The starting design was a 65-residue minibinder of three helices, set against a DUF937 domain-containing protein from Methylobacterium. All structures and binding outcomes described here were computed, not measured.

Target sequence: MSLLDSLGGSLGQMALKALPGIIQQVLPGGLNALLDQLRRSGYESQVNSWLGRGPNEPITADDLQKVLDNEQVRQMAAKLGIPVDQLFPTLAKTLPEAVDHHSPDGSLQVPKA

Starting design: SARRRFLRFLDRVVRQARRERVSDDVVRMIVFGQLIEEAKRSGRPISEERARRLMRLARERLRRQ

Here is the predicted structure of the unmutated complex.
Amino acid sequence: MSLLDSLGGSLGQMALKALPGIIQQVLPGGLNALLDQLRRSGYESQVNSWLGRGPNEPITADDLQKVLDNEQVRQMAAKLGIPVDQLFPTLAKTLPEAVDHHSPDGSLQVPKA
Amino acid sequence: SARRRFLRFLDRVVRQARRERVSDDVVRMIVFGQLIEEAKRSGRPISEERARRLMRLARERLRRQ
Repeated sequence: MSLLDSLGGSLGQMALKALPGIIQQVLPGGLNALLDQLRRSGYESQVNSWLGRGPNEPITADDLQKVLDNEQVRQMAAKLGIPVDQLFPTLAKTLPEAVDHHSPDGSLQVPKA
Repeated sequence: SARRRFLRFLDRVVRQARRERVSDDVVRMIVFGQLIEEAKRSGRPISEERARRLMRLARERLRRQ
């Protein structure tokens, strides 16, 4: 069963709800700061698609690897107990939907750090 | 108790993950998210030592079944 099929179930919804807080534990400014970092790195179109209505543009594990610092990756992987080489694919699959889930009116609705 | 509630939550998530065939990575995200929410309710920051121990327990329960 693919990750996308799982996101429709109860556990998928719980994961989408959890992601902003997880990022906040390792990145000052949380998901907002991550989206700003993505914008500065050339992924503004993807970020805007996730915040807006309509289909989400994908982001790849390679794209995220280019954007995220090695220290941020190590800290997140350690806290989650996920091997580093699996973190980027997992994040790439969940991040667009998590942002969309937390931006129903076009602006991100998560606590700022 | 908060520990007993957490263990019941963990058992439910692991059981549901087998039924939905959800990856262990997603389960770990859910469990860690619950730890964050409990810290917010208590008004206390997450102890890193406690978080590591609880995440290790979650991993062991995923492996046992």

The binder's second helix lay along a largely hydrophobic face of the target, with Met29, Ile30, Phe32 and Ile36 spanning target residues from Leu11 to Gln25. Gln16 and Glu20 in the binder's first helix, and Val22 in the following loop, gathered around the target's Leu11. On the other side, binder Asp25, Arg28 and Phe32 met the target's Lys79 to Ile82 stretch, and Glu48 in the third helix formed a salt bridge with target Lys79. Each trial swapped one or two binder residues in the best design so far, called the parent.

In trial 1, D25S and I30D left the design a far weaker predicted binder. In the parent, Asp25 rested on target Ile82, and Ile30 sat among target Leu11, Met14 and Ala15. The variant could not be placed reliably. Burying a charge in that greasy patch is the likely problem, although the swaps were not tested separately.

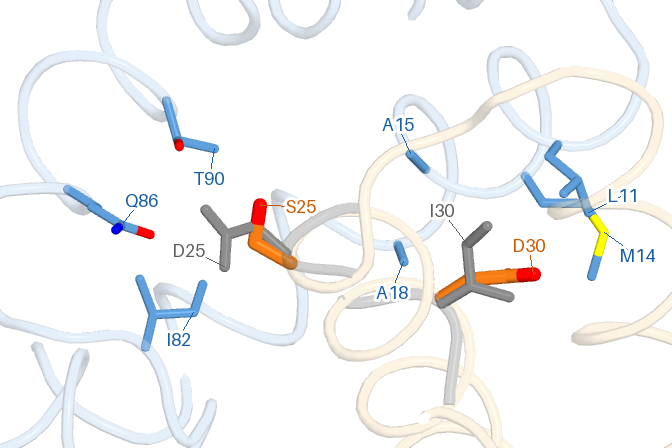
I30D and D25S laid onto the parent's pose near target Leu11, Met14, Ala15 and Ile82, with old side chains gray, new ones orange and target residues blue. The close-ups each come from a single predicted structure, whose polar contacts are dashed; the description keeps to bonds found in a majority of the models.

Trial 2 combined Q16H and K40R, and the predicted affinity was lower than the parent's. Gln16 had leaned on target Leu11, while Lys40 only grazed target Pro111. A rigid ring may fit beside Leu11 less easily than a flexible glutamine, but no dependable pose emerged to show which swap mattered.

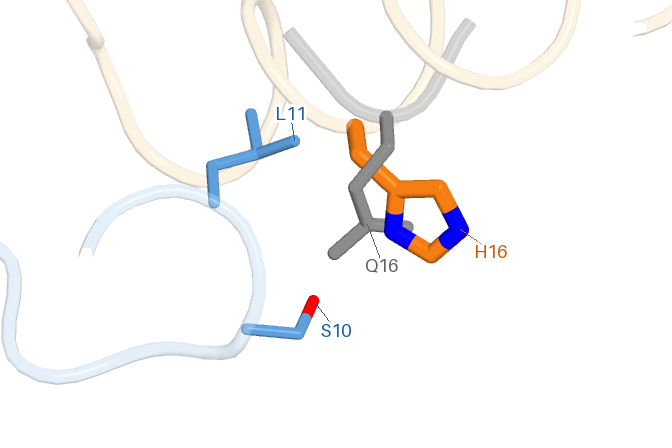
Q16H beside target Ser10 and Leu11.

With E20L in place, the binder in trial 3 was predicted to underperform the parent. Glu20 had packed against target Gly9 and Leu11 and hydrogen-bonded to Ser10. The variant's placement was uncertain, but a leucine side chain cannot make that bond, which suggests this spot needs a polar partner.

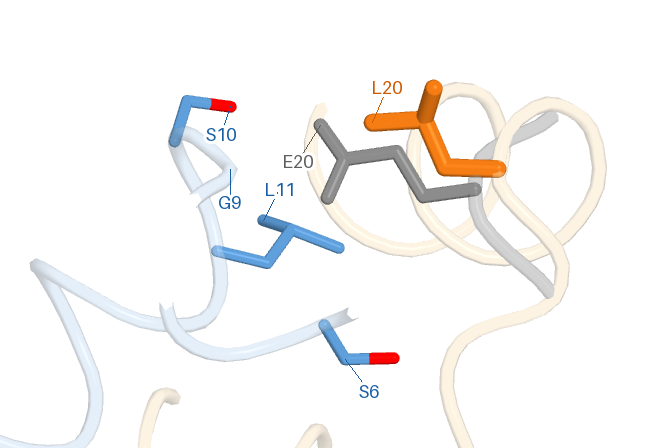
E20L laid onto the parent's pose near target Gly9, Ser10 and Leu11.

The E20W and I46L variant of trial 4 was modelled as engaging the target far less strongly than the parent, and it had no convincing pose. Ile46, in a binder loop, had only brushed target Gln25. The likelier cause was tryptophan, which replaced the carboxylate bonded to target Ser10 with a bulky ring.

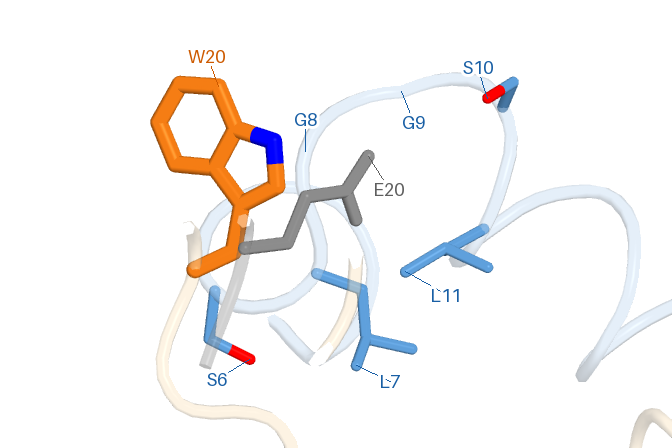
E20W beside the target stretch from Ser6 to Leu11.

In trial 5, M29Y and F32L made for a weaker predicted binder. Met29 had lain against target Leu19 and Ile22, and Phe32 against target Ile22, Gln25, Lys79 and Leu80. Tyrosine may have crowded the first site, or leucine underfilled the second. Without a trustworthy pose, both remained guesses.

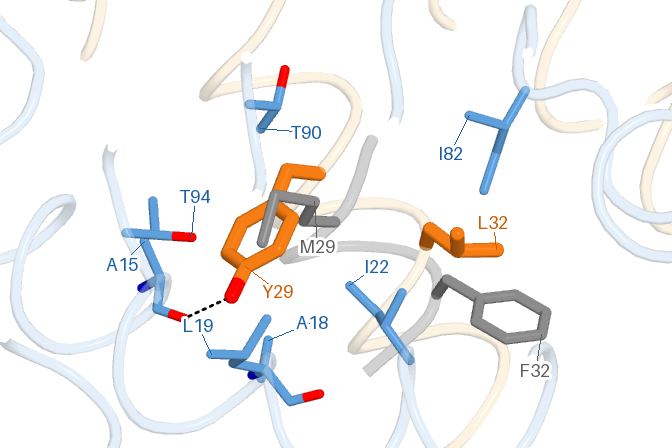
M29Y and F32L near target Ala15, Leu19, Ile22 and Ile82.

Trial 6 tested V22F, and the predicted affinity fell far below the parent's. The binder's Val22 had tucked against target Leu11 from the loop between the first two helices. The variant found no reliable seat on the target, perhaps because this corner had no room for a phenyl ring.

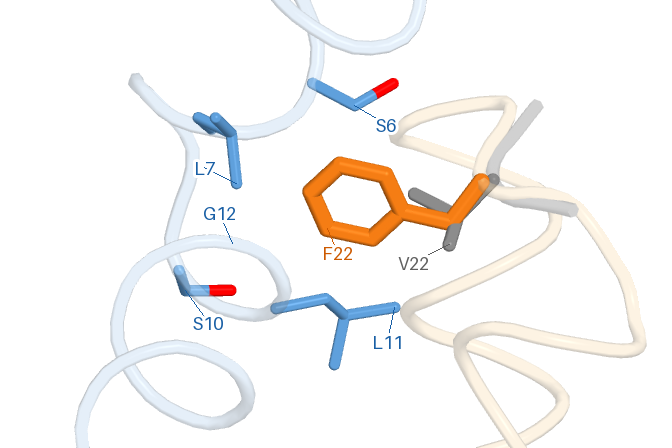
V22F laid onto the parent's pose near target Leu7, Ser10 and Leu11.

With M29I and I30V in place, the binder in trial 7 was predicted to outbind the parent. Ile29 kept methionine's contact with target Leu19, left Ile22, and reached Ala15, Thr90 and Thr94. Val30 covered the same target Leu11, Met14 and Ala15 as isoleucine had. Elsewhere, binder Val26 met target Leu11, Gln16 hydrogen-bonded to target Ser10, and Asp25 traded target Ile82 for a salt bridge with Lys93. Compact, branched side chains may have let the helix settle more snugly. Both swaps were carried forward.

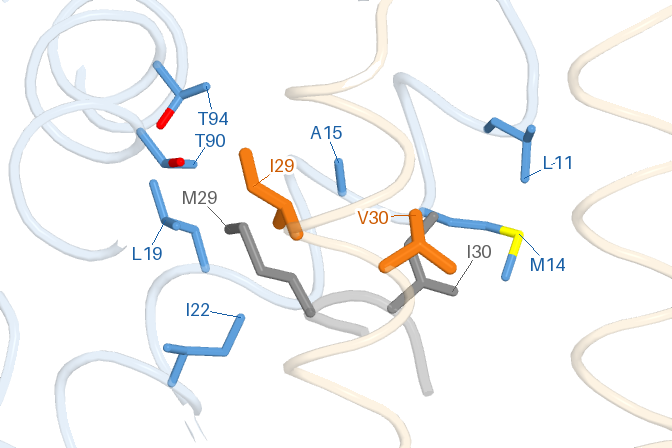
M29I and I30V among target Leu11, Met14, Ala15, Leu19, Thr90 and Thr94.

The F32Y variant of trial 8 was modelled as engaging the target more strongly than the parent. After the previous swaps, Phe32 had been lying against target Ile22, Ile82 and Pro83. Tyrosine held on to Ile22 and returned to Lys79 and Leu80, while binder Asp25 and Arg28 took up target Ile82. The links to Ser10 and Lys93 gained in trial 7 disappeared. No hydrogen bond was seen for the new hydroxyl, so the benefit may lie in how the ring sat beside a partly polar edge. This variant became the parent.

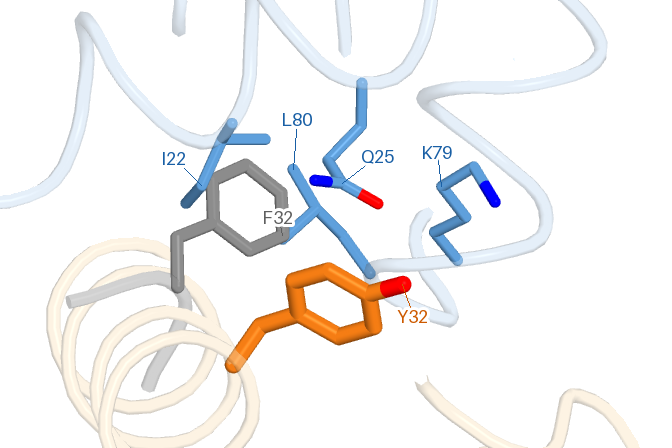
F32Y with target Ile22, Gln25, Lys79 and Leu80, the old binder laid onto the new pose.

In trial 9, V30L and E48F left a binder predicted to be weaker. Leu30 touched the same target residues as valine. Phe48 gained packing on target Met76, Lys79 and Leu80 but gave up the salt bridge to Lys79, and binder Asp25 lost its hydrogen bond to target Thr90. The added hydrophobic contact apparently did not repay either the lost polar links or a poorer fit at position 30.

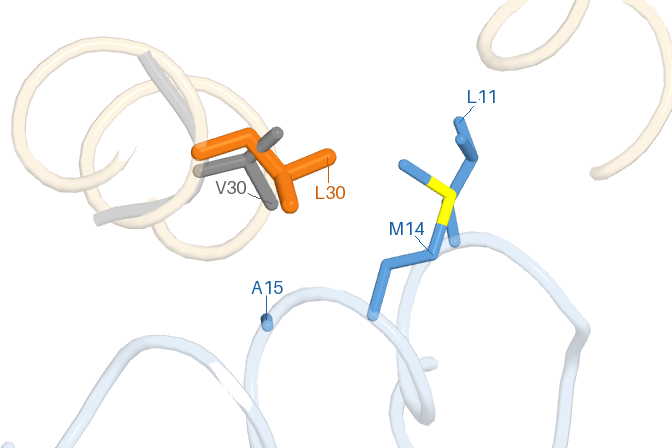
V30L against target Leu11, Met14 and Ala15.

Trial 10 paired D25A with V26I, and the predicted affinity was about the same as the parent's. Ala25 rested on target Gln86 and Thr90, without aspartate's hydrogen bond to Thr90 or its contact with Ile82. Ile26 touched target Ala15, where valine had touched Leu3 and Leu11. Either both swaps mattered little or they offset each other, and the parent stayed.

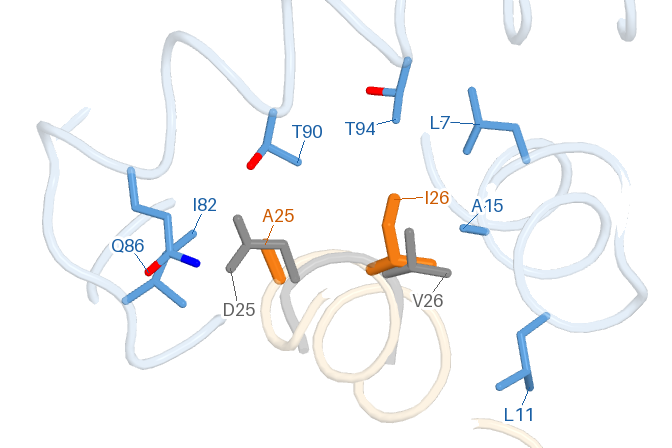
V26I and D25A near target Leu11, Ala15, Ile82, Gln86 and Thr90.

With V26I and Q34E in place, the binder in trial 11 was predicted to outperform the parent. This time Ile26 packed on target Leu7, in place of valine's Leu3 and Leu11. Position 34 made no lasting target contact as either glutamine or glutamate. Isoleucine's extra carbon may have improved the hydrophobic fit, but glutamate could have helped indirectly by tempering the binder's strong positive charge. The two were carried forward together.

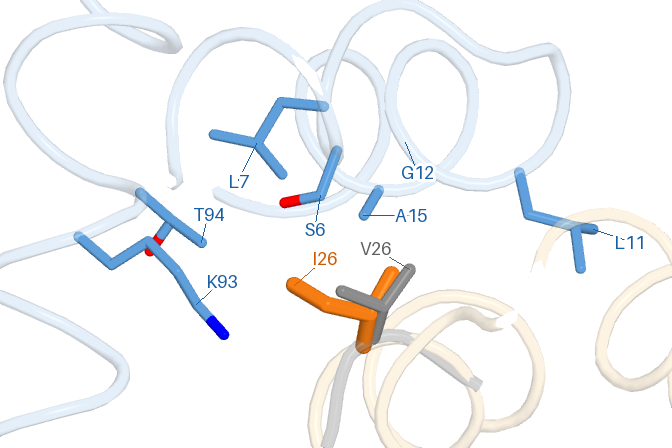
V26I near target Leu7, Leu11 and Ala15.

The G33R and I46R variant of trial 12 was modelled as engaging the target far less strongly than the parent. Gly33 had sat just within reach of target Ala18 and Ile22. Arg33 pressed on target Leu3 and Ala18, while Arg46 found no regular partner. The pose shifted, and binder Phe9 came off target Met14. A long, charged side chain probably did not fit where glycine had let the helices approach closely, though Arg46 may have contributed.

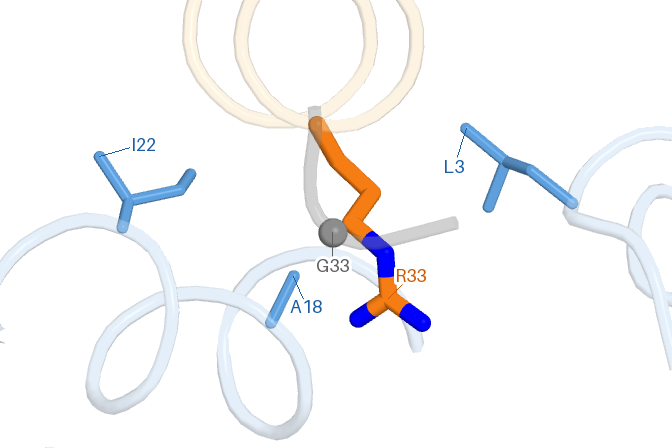
G33R with target Leu3, Ala18 and Ile22.

In trial 13, D25E and V30I left an about equally good predicted binder, and neither was kept. In this parent, Asp25 packed on target Ile82, Gln86 and Thr90 and hydrogen-bonded to the latter two. Glu25 kept only the packing on Ile82 and Thr90, while Ile30 matched valine's contacts. The hydrogen bonds thus looked dispensable, and position 30 seemed to accept either branched residue.

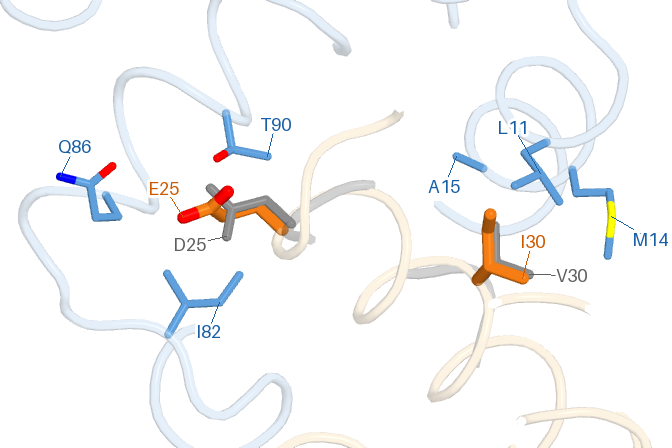
D25E and V30I with target Leu11, Met14, Ala15, Ile82, Gln86 and Thr90.

Trial 14 tested D25Y alone, and the predicted affinity again roughly equalled the parent's. Tyrosine gave up aspartate's hydrogen bonds and lay across target Ile82, Pro83 and Gln86, while binder Arg28 lost its hold on Ile82. That such a different side chain made so little difference suggests a roomy, forgiving site. The parent kept its aspartate.

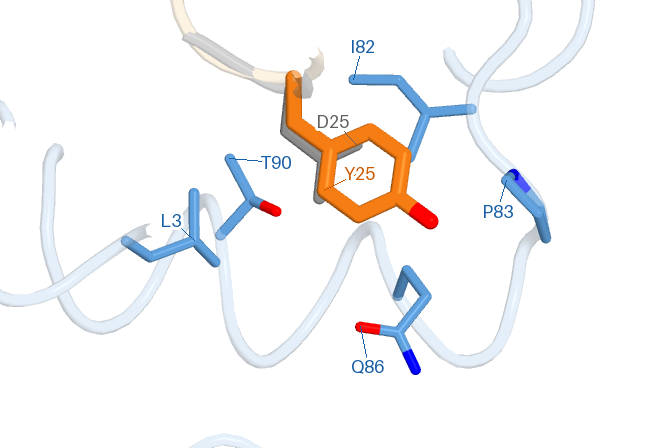
D25Y near target Ile82, Pro83, Gln86 and Thr90.

With S23D in place, the binder in trial 15 was predicted to roughly match the parent, so the swap was not adopted. Ser23, in the binder's first loop, had only skimmed target Lys93. Aspartate formed a salt bridge with it, but binder Ile26 slipped off target Leu7. Exposed salt bridges compete with water and often add little, and the lost packing may have cancelled any gain.

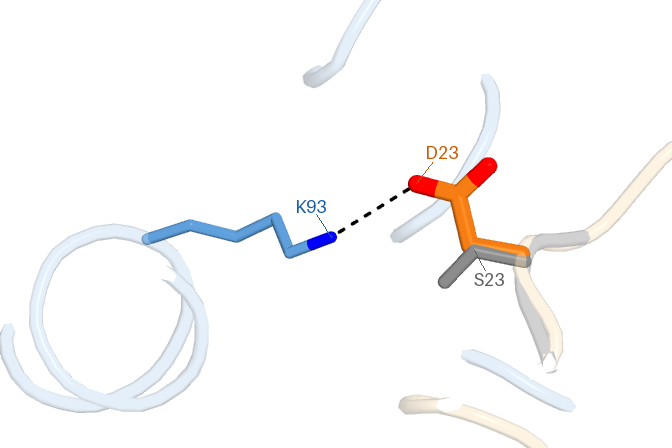
S23D beside target Lys93.

The F9T variant of trial 16 was modelled as engaging the target less strongly than the parent. Phe9 had reached from the binder's first helix to target Met14, and the short, polar threonine made no steady contact. Binder Asp25 also lost target Ile82 and Gln86. The ring probably helped cover the methionine, and it may also have braced the binder's own helices.

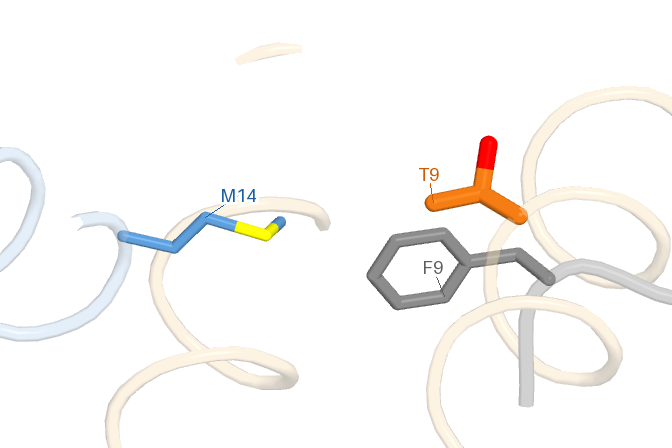
F9T near target Met14.

In trial 17, D25T and Y32L left the design a far weaker predicted binder. Thr25 kept only the packing on target Thr90. Leu32 touched the same target Ile22, Lys79 and Leu80 as tyrosine, but binder Ile29 lost target Ile22 and Ile36 lost target Gly21. Since position 25 had tolerated other swaps, suspicion falls on the missing ring: leucine can reach the same neighbours while covering less of them. Threonine, which favors helices poorly, may share the blame.

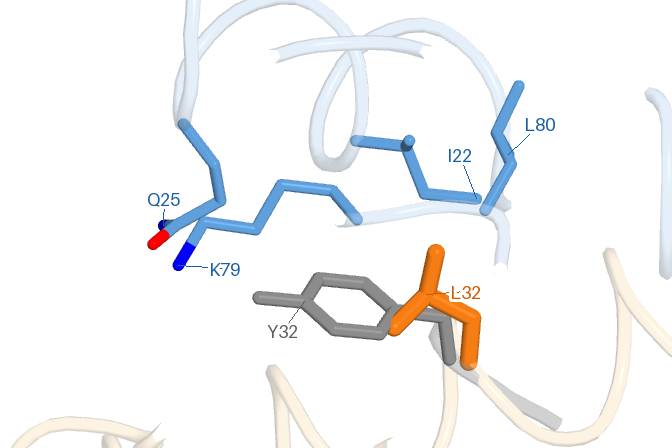
Y32L among target Ile22, Gln25, Lys79 and Leu80.

Trial 18 combined Y32R and I36A, and the predicted affinity was lower than the parent's. Arg32 retained tyrosine's packing partners and added a hydrogen bond to target Gln25, but it brought a positive charge close to target Lys79. Ala36 scarcely reached Gln25, whereas isoleucine had covered target Gly21, Ile22 and Gln25. Repulsion, lost packing or both could account for the drop.

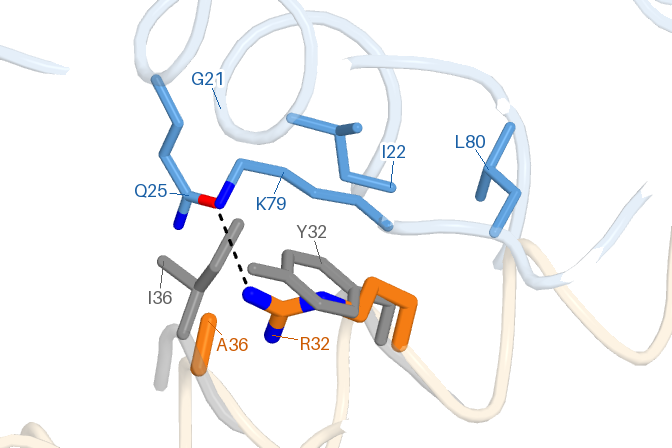
Y32R and I36A with target Gly21, Ile22, Gln25, Lys79 and Leu80.

With E20F and I36T in place, the binder in trial 19 was predicted to fall far short of the parent. Glu20 had hydrogen-bonded to target Ser10 and to the backbone of Ser10 and Leu11, near the start of a helix, where an acidic side chain is a natural partner. Phe20 made none of these bonds and touched only target Gly8. Thr36, like alanine, hardly met target Gln25. The pair removed both a polar anchor and a hydrophobic contact, and their costs could not be separated.

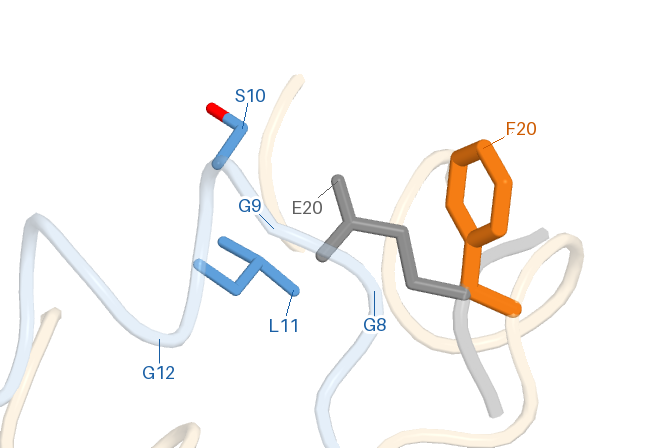
E20F beside the target stretch from Gly8 to Gly12.

The best design overall was the one from trial 11, carrying V26I, M29I, I30V, F32Y and Q34E. It was predicted to bind far better than the starting design, with a confidently modelled interface.

Final design: SARRRFLRFLDRVVRQARRERVSDDIVRIVVYGELIEEAKRSGRPISEERARRLMRLARERLRRQ

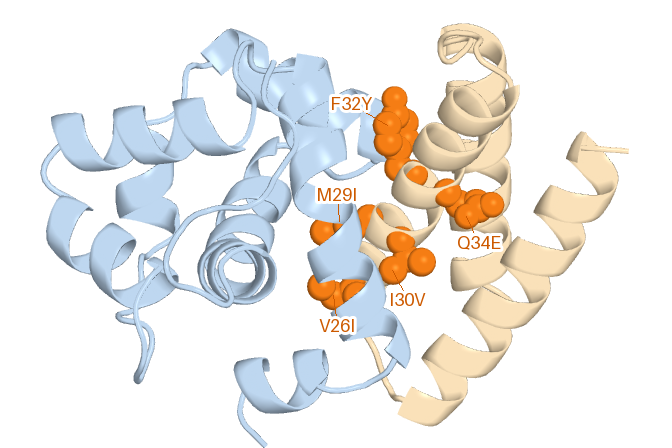
The final complex, with the target pale blue, the binder pale orange and the side chains that differ from the start shown as orange spheres.

The predictions favor a binder that meets this target's hydrophobic face with moderately sized, branched side chains on the second helix. That means isoleucine at position 26 against target Leu7, isoleucine at 29 against Ala15 and Ile22, valine or isoleucine at 30 against Leu11, Met14 and Ala15, and isoleucine at 36 over Gly21, Ile22 and Gln25. Much of that evidence came from paired swaps. Single swaps gave clearer support for tyrosine at 32 against target Ile22, Lys79 and Leu80, phenylalanine at 9 against Met14, and a small valine at 22 beside Leu11.

Among polar contacts, the predictions most clearly favor binder Glu20 bonded to target Ser10 and the neighbouring backbone, since every variant that replaced it did worse. Binder Glu48, paired with target Lys79, also looks worth keeping. Position 25 was comparatively tolerant, and a salt bridge from position 23 to target Lys93 brought no net gain.

The changes to avoid, by these predictions, are bulk at binder positions 22 and 33, hydrophobic replacements at 20, a buried charge at 30, a positive charge facing target Lys79, and smaller side chains at 9, 32 and 36.